Researcher: What is the target?

Modeller: It is a Micrococcaceae protein annotated as containing an antitoxin domain of the AbiEi family, from type IV toxin-antitoxin systems. Our sequence may be just one domain. The site spans helix, strand and loop residues, mixing hydrophobic and polar side chains. All structures and binding effects here are model predictions, not experimental findings.

Researcher: The target sequence is MKVDTALALVDHRWPRQVVASTSDLAAAGLDSRVLTAAVQSGAVFRLRRGAYVRSSYWNTLTPCTAM

The starting binder, a nanobody, is QVQLVESGGGLVQAGGSLRLSCAVSGRTDGILQAGWFRQAPGKEREFVATIAWSTGRTLYADSVKGRFTISRDTAKNMVFLQMNSLKIEDTALYYCAVIAVDPDADEDDIEDLDYWGQGTQVTVSS

Folding the sequences together gives this model.
């Protein structure tokens, strides 16, 4: 899958969660092919098995808004 | 298969610095993401830092931002963590980890594989 296609799907379909489970992402139509391409590009990071985050969301957090 | 060996841990005074290294060997042509995690006694393993293998884009836990720097050398298959301004609460067993795919796998059967090192101890004293 082309990286640009995968990134567009991530942008349009990422669920409301900051950290999304594999099942949440699959339900949103973001399957393993999309996630692999997104991780390869650095647009998405896997924090642990079954838990993903968008780098753009993480990079917009500030100390005043972080837990 | 991918094997990871951490080094560089040790005893250091608060305010000091350490540099951790992780040597990655085996099938290294499928690495997508590398990172560092840590686990203090009695606590769950927590994310510290990660780096996208191809682009070098990084992500840090809030607790280490501005103090720790992750880097990698794709030619030598090495992952590093530069730890500055160390605090007592940074004391933990630090693990290197990579996420890799089998580059020979069918596109429909792509599987992200977790590989972990044995860990290197970092102890920060006052």
């Amino acid at each position: 899958m082309k990286v640009d296609t995968a990134l567009a799907l991530v942008d349009h379909r990422w669920p409301r969660q900051v950290v999304a489970s594999t099942s949440d992402l699959a339900a949103a139509g973001l399957d393993s092919r999309v996630l692999t391409a997104a991780v390869q590009s650095g647009a998405v990071f896997r924090l642990r098995r079954g838990a993903y985050v968008r780098s753009s969301y993480w990079n917009t957090l500030t100390p005043c808004t972080a837990m | 298969q991918v094997q990871l060996v951490e080094s560089g841990g040790g005893l250091v005074q608060a305010g000091g610095s350490l540099r951790l290294s992780c040597a990655v060997s085996g099938r290294t042509d499928g690495i997508l993401q590398a990172g560092w995690f840590r686990q203090a006694p009695g606590k769950e393993r927590e994310f510290v830092a990660t780096i996208a293998w191809s682009t070098g884009r990084t992500l840090y836990a809030d607790s280490v931002k501005g103090r720790f720097t992750i880097s990698r050398d794709t030619a030598k298959n090495m992952v590093f963590l530069q730890m500055n301004s160390l605090k007592i609460e940074d004391t933990a067993l630090y693990y290197c980890a990579v996420i890799a795919v089998d580059p020979d796998a069918d596109e429909d059967d792509i599987e992200d594989l977790d590989y972990w090192g044995q860990g290197t101890q970092v102890t920060v004293s006052s």

Numbering runs sequentially along each chain, with no antibody scheme. How does the nanobody sit?

Modeller: Its CDR1 touches target V39, Q40, F45 and R46. CDR2 gathers around target F45, and two framework phenylalanines rest on target L47. CDR3 reaches target R33, T36, R46 and R49.

Researcher: Gain, loss or no change from L59F in the binder?

Modeller: A large predicted gain. In CDR2, leucine lies against target F45 and W58, while phenylalanine keeps F45 and trades W58 for L47. The broader ring probably covers this hydrophobic patch better. Binder I110 also gains contacts with target S32, L35 and V39. This mutant becomes the current lead.

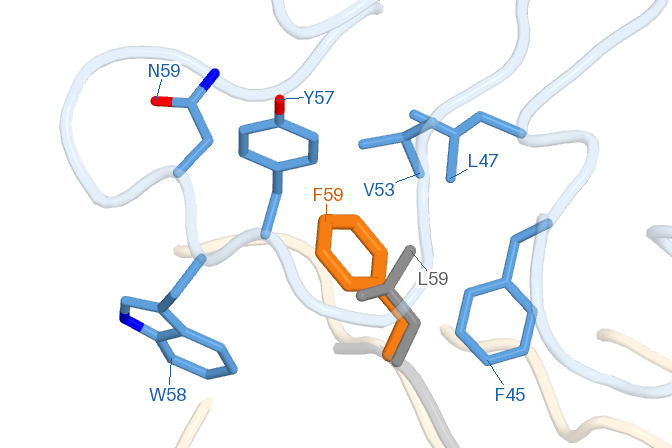
L59F near target F45, L47 and W58, with the old side chain gray, the new one orange and target residues blue. The close-ups each come from a single predicted structure, whose polar contacts are dashed; the description keeps to bonds found in a majority of the models.

Researcher: Does L32I+I110R tend to improve or spoil binding?

Modeller: It is predicted to spoil it. In CDR1, binder position 32 touches target V39 and Q40 either way. In CDR3, I110 nestles against target L35, V39 and Y52, whereas arginine contacts Q40 instead, and the pose shifts. A charge may suit that hydrophobic surface poorly, though the two swaps can't be separated.

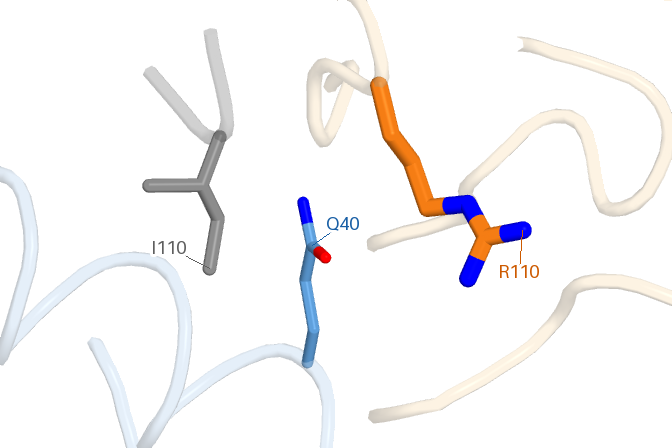
I110R beside target Q40, with the old binder laid onto the new pose.

Researcher: Is the interaction likely to be reinforced by E111G?

Modeller: No, it is predicted to be badly undermined. Binder E111, in CDR3, lies against target R49 and Y52 and hydrogen-bonds to Y52 and the G50 backbone, while its own backbone bonds to R49. Glycine only grazes target R46. Removing the side chain seems to release an anchor for the loop.

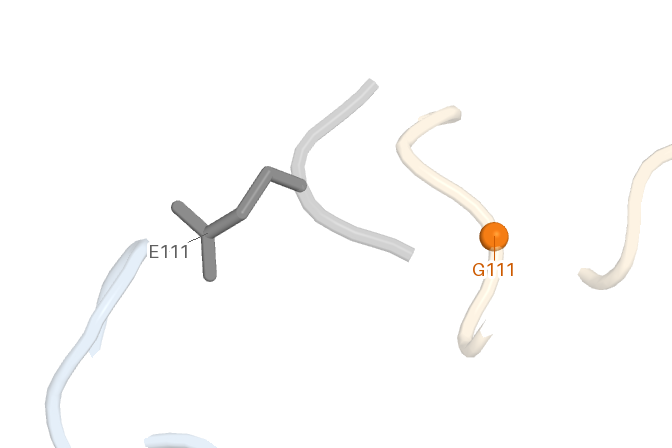
E111G, with the old binder laid onto the new pose and no target residue close enough to draw.

Researcher: Which direction does affinity move with I110S?

Modeller: Sharply downward in the prediction. Besides its hydrophobic contacts, binder I110 makes backbone hydrogen bonds to target S32 and R46. With serine, the binder cannot be placed reliably. Serine has the same backbone atoms, so I infer that isoleucine's nonpolar bulk holds them in position.

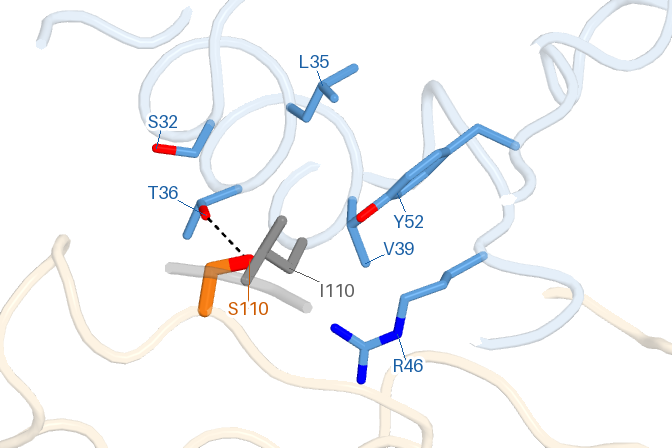
I110S among target S32, L35, V39, R46 and Y52.

Researcher: Gain, loss or no change from Q33S+D114E?

Modeller: A heavy predicted loss. Binder Q33, in CDR1, rests on target F45 and R46 and hydrogen-bonds to the R46 backbone. Binder D114, in CDR3, forms a salt bridge with that same arginine. The mutant has no dependable pose, and this pair alone can't tell us which swap is responsible.

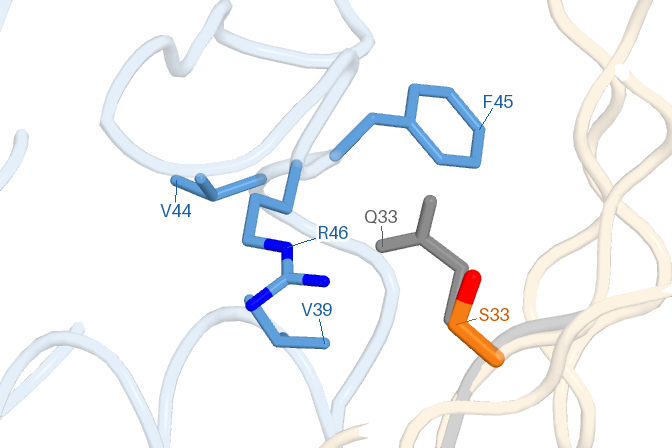
Q33S near target F45 and R46, with the mutant laid onto the earlier pose.

Researcher: Does D109W+D114N improve or spoil binding?

Modeller: It spoils predicted binding severely. Binder D109, in CDR3, only brushes target S32, and tryptophan adds considerable bulk there. Asparagine at 114 removes the charge that pairs with target R46. Either could explain why no convincing complex emerges.

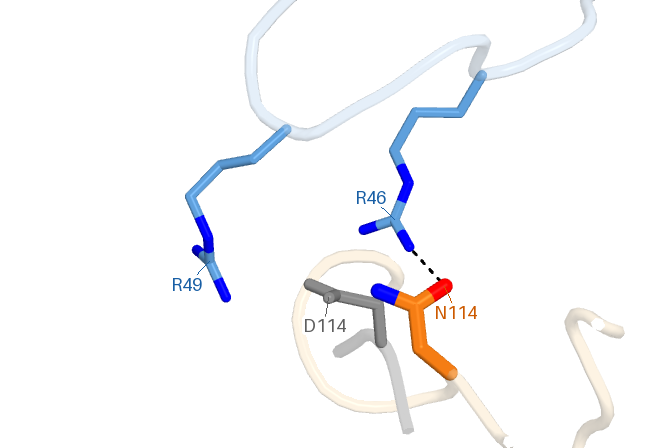
D114N beside target R46 and R49.

Researcher: Is D114E alone likely to reinforce the interaction?

Modeller: No, it is expected to undermine it greatly, leaving the binder's placement uncertain. Glutamate keeps the negative charge but adds one methylene, so the salt bridge to target R46 appears to depend on reach as well as charge. This swap could account for the Q33S+D114E result by itself.

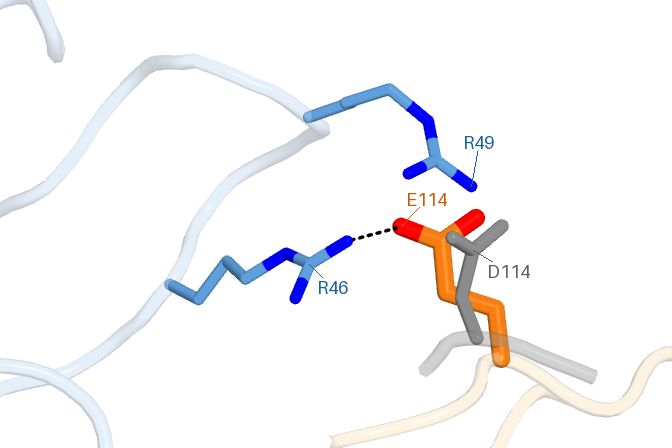
D114E beside target R46 and R49.

Researcher: Which way does affinity move with Q33W?

Modeller: Far downward, by prediction, with no trustworthy pose. Tryptophan replaces the slim, flexible amide that bonds to the backbone of target R46 with a large, rigid ring system. It probably cannot make that bond in the space beside target F45.

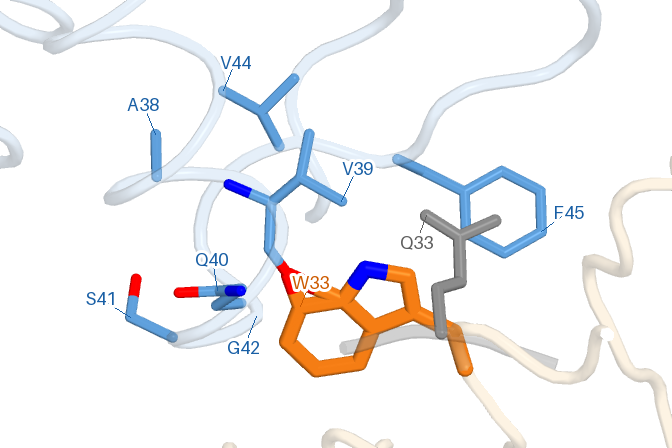
Q33W near target V39, Q40, V44 and F45.

Researcher: Gain, loss or no change from Q33N?

Modeller: A large predicted loss, again without a settled pose. Asparagine keeps the amide but is one carbon shorter, and may fall short of the target's R46 backbone. Taken with tryptophan, this suggests that binder position 33 needs both glutamine's length and its chemistry.

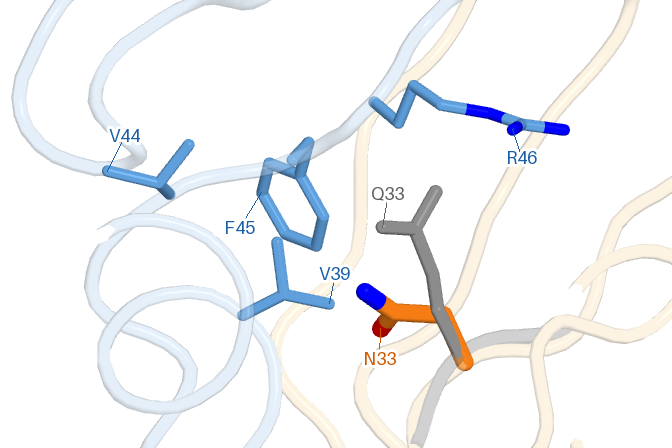
Q33N near target F45 and R46, with the mutant laid onto the earlier pose.

Researcher: Does E111T tend to improve or spoil binding?

Modeller: The prediction is that it spoils it badly. Threonine merely skims target R46, losing glutamate's contacts with R49, G50 and Y52. Binder I110 also loses its backbone bond to target S32, as it does with E111G. A short hydroxyl side chain apparently cannot anchor this stretch.

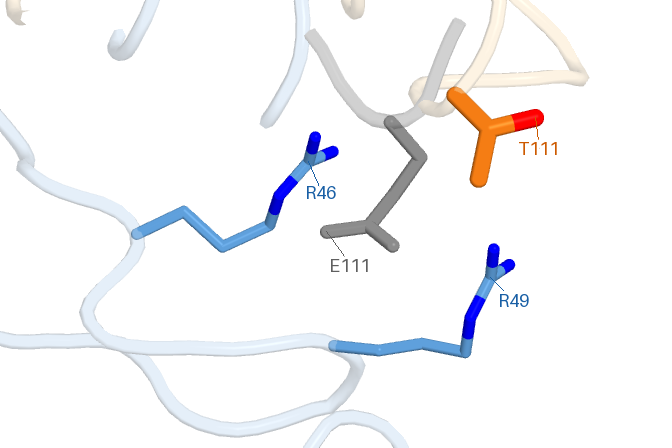
E111T near target R46 and R49, with the old binder laid onto the new pose.

Researcher: Is the interaction likely to be reinforced by I51M+D109S?

Modeller: No, the model has it strongly undermined. Before and after, binder position 51 in CDR2 hardly meets target F45, and position 109 hardly meets target S32. Binder E111 gains a salt bridge to target R46, while binder L32 leaves target V39. These small changes don't explain so large a drop.

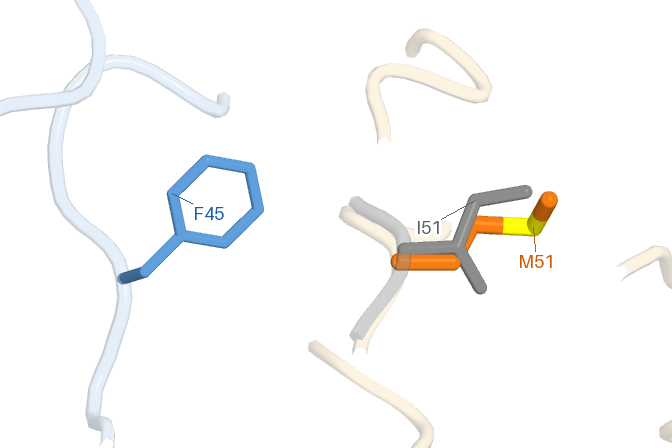
I51M beside target F45.

Researcher: Which direction does affinity move with F59T+E111D?

Modeller: Downward, the model says. Binder T59 keeps target F45 but touches W58 in place of L47. Binder D111 still bonds to target Y52 and R49 and adds T22, but gives up the G50 bond and the packing against R49 and Y52. The pose shifts. The drop is milder than with E111G or E111T, perhaps because the carboxylate survives, but neither swap is isolated.

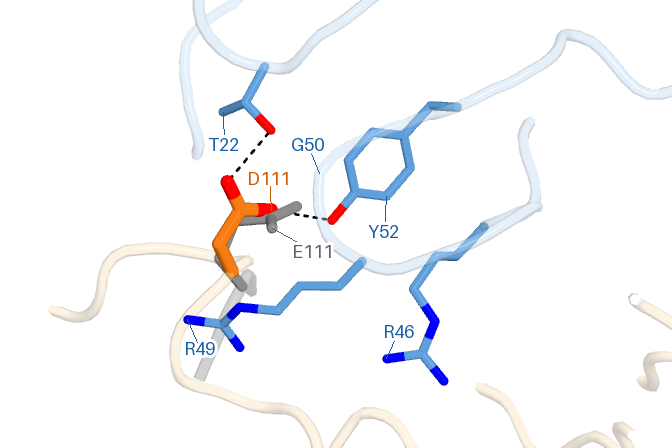
E111D among target T22, R49, G50 and Y52.

Researcher: Gain, loss or no change from E111S?

Modeller: A steep predicted loss, with no reliable binding position. Serine can hydrogen-bond, but like threonine it is short and uncharged. It probably cannot stretch to target G50 and Y52 as glutamate does.

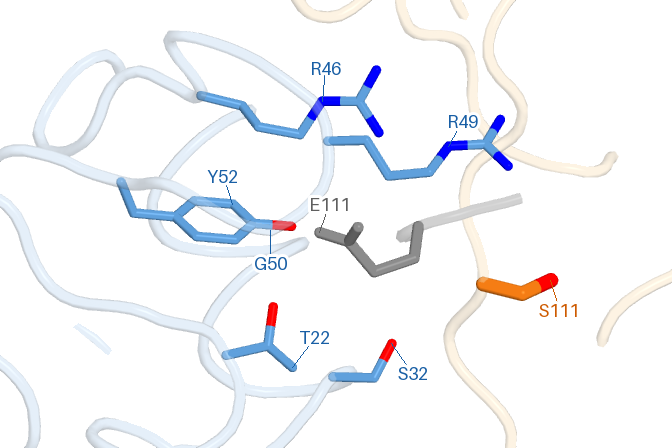
E111S near target R49, G50 and Y52, with the mutant laid onto the earlier pose.

Researcher: Does E111H improve or spoil binding?

Modeller: It greatly spoils modelled binding, and the pose is left unresolved. Histidine offers more reach than serine, but its mostly neutral ring seems a poor substitute for a flexible acid between target R49 and Y52.

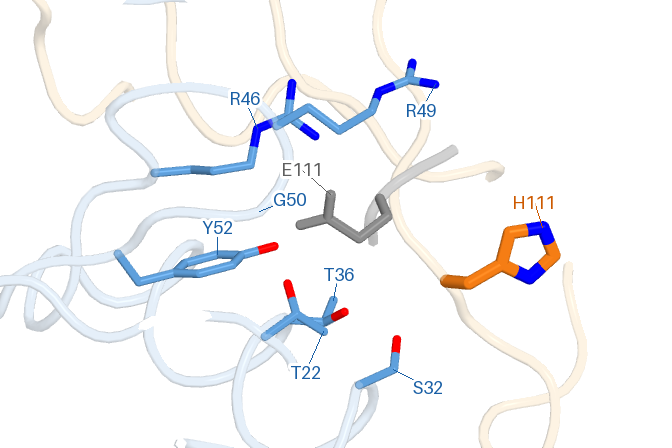
E111H near target R49, G50 and Y52, with the mutant laid onto the earlier pose.

Researcher: Is I51L+D114F likely to reinforce the interaction?

Modeller: No, it is predicted to be much weaker, with no credible pose. Binder I51 has only a glancing contact with target F45, whereas phenylalanine at 114 cannot form the salt bridge to target R46. I suspect the lost aspartate, though I51L may contribute.

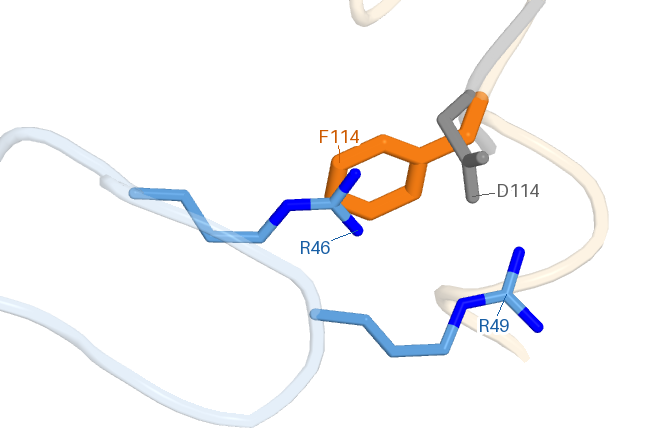
D114F near target R46 and R49, with the mutant laid onto the earlier pose.

Researcher: Which way does affinity move with A52S+I99L?

Modeller: Upward in the prediction. In CDR2, binder A52 sits against target F45, while serine only lightly touches V39, G42 and F45. In CDR3, position 99 rests on target R46 with either side chain. Binder Q33 gains target V39, binder E111 adds a backbone bond to target R46, and binder R57 leaves target F45. The neighbours may seat better, but neither swap can take the credit alone. Both carry forward into the current lead.

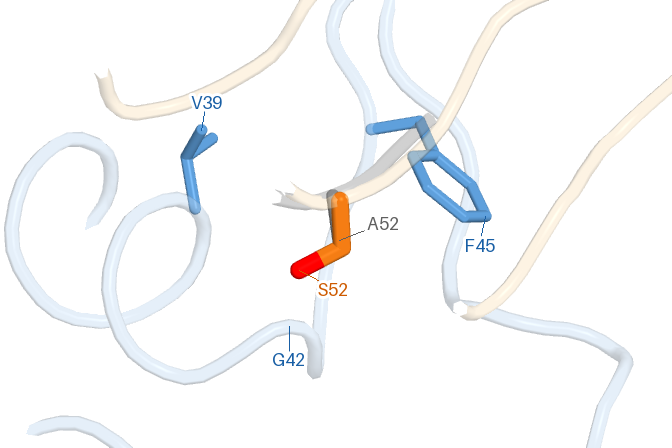
A52S near target V39, G42 and F45.

Researcher: Gain, loss or no change from T58L?

Modeller: A predicted loss. Binder position 58, in CDR2, scarcely reaches target F45 with either residue. Binder R57 gains a hydrogen bond to target S55 and binder F59 picks up target W58, but binder E111 loses its new backbone bond to target R46. That bond may matter more than the additions, though the cause is unclear.

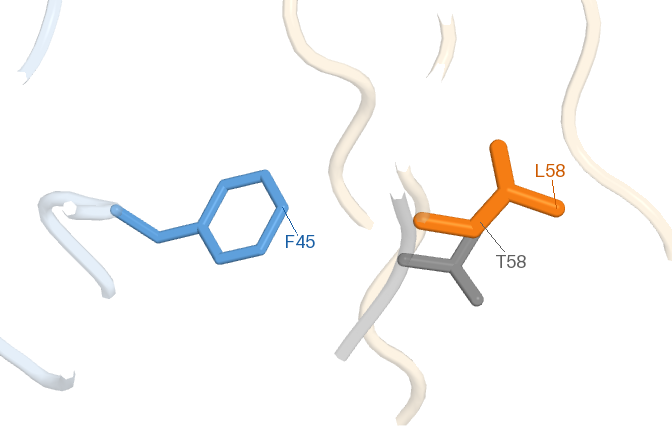
T58L beside target F45.

Researcher: Does L99Y+D114N tend to improve or spoil binding?

Modeller: It is expected to spoil it heavily, and no firm pose results. In the current lead, binder L99 leans on target R46, and binder D114 forms salt bridges with both R46 and R49. Tyrosine may crowd R46 while asparagine removes the countercharge, and their effects can't be told apart.

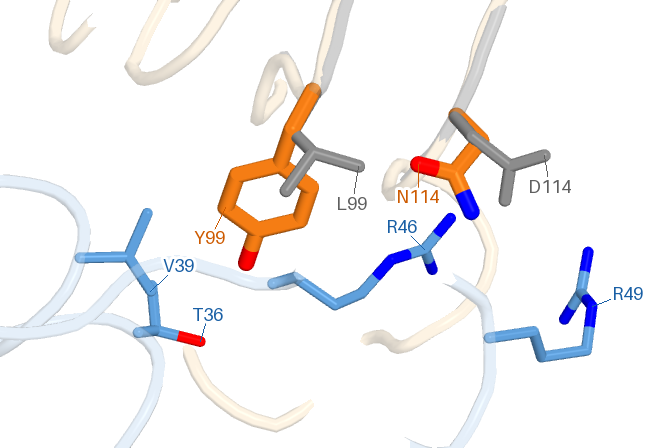
L99Y+D114N near target R46 and R49, with the mutant laid onto the earlier pose.

Researcher: Is the interaction likely to be reinforced by T55N+E111K?

Modeller: No, it is predicted to be severely undermined, with the binder's position in doubt. Binder T55, in CDR2, just grazes target S41 and G42. Lysine at 111 replaces an anchoring acid with a positive charge near target R46 and R49. Repulsion is plausible, although T55N has no separate test.

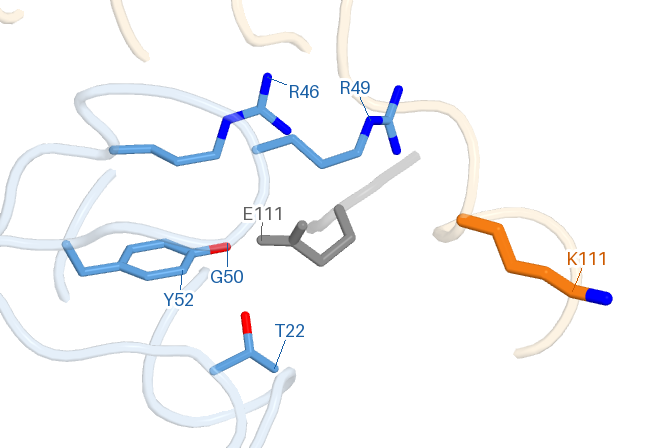
E111K near target R46, R49 and Y52, with the mutant laid onto the earlier pose.

Researcher: Which design comes out best overall?

Modeller: The one carrying A52S+L59F+I99L. It is predicted to bind far better than the start, and its interface is modelled with confidence.

Its sequence is QVQLVESGGGLVQAGGSLRLSCAVSGRTDGILQAGWFRQAPGKEREFVATISWSTGRTFYADSVKGRFTISRDTAKNMVFLQMNSLKIEDTALYYCAVLAVDPDADEDDIEDLDYWGQGTQVTVSS

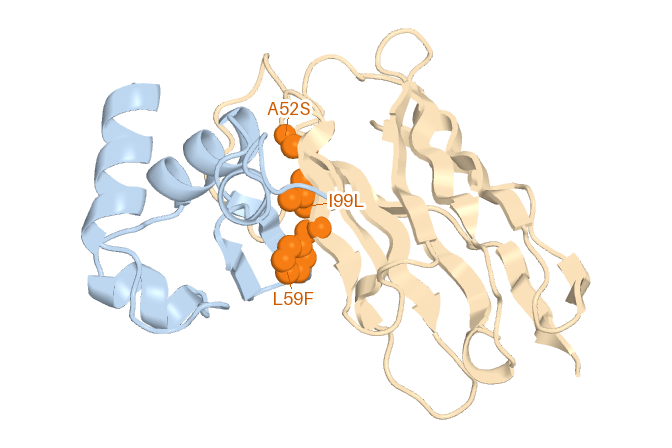
The whole final complex, with the target pale blue, the binder pale orange and side chains that differ from the start as orange spheres.

Researcher: What does this target want from a binder?

Modeller: The predictions favor hydrophobic cover in two places: phenylalanine at binder position 59 over target F45, L47 and V53, and isoleucine at 110 against target L35, V39 and Y52. They also favor polar side chains of the proper length. Binder Q33 bonds to the target's R46 backbone, binder E111 to target G50 and Y52, and binder D114 pairs with target R46 and R49. Serine at 52 and leucine at 99 are favored as a pair.

They argue against a small polar or positively charged residue at 110, against removing the acids at 111 and 114, and against resizing Q33 or D114, even by one carbon. Light contact is no guarantee that a position is free to change, since T58L and I51M+D109S both lower predicted binding.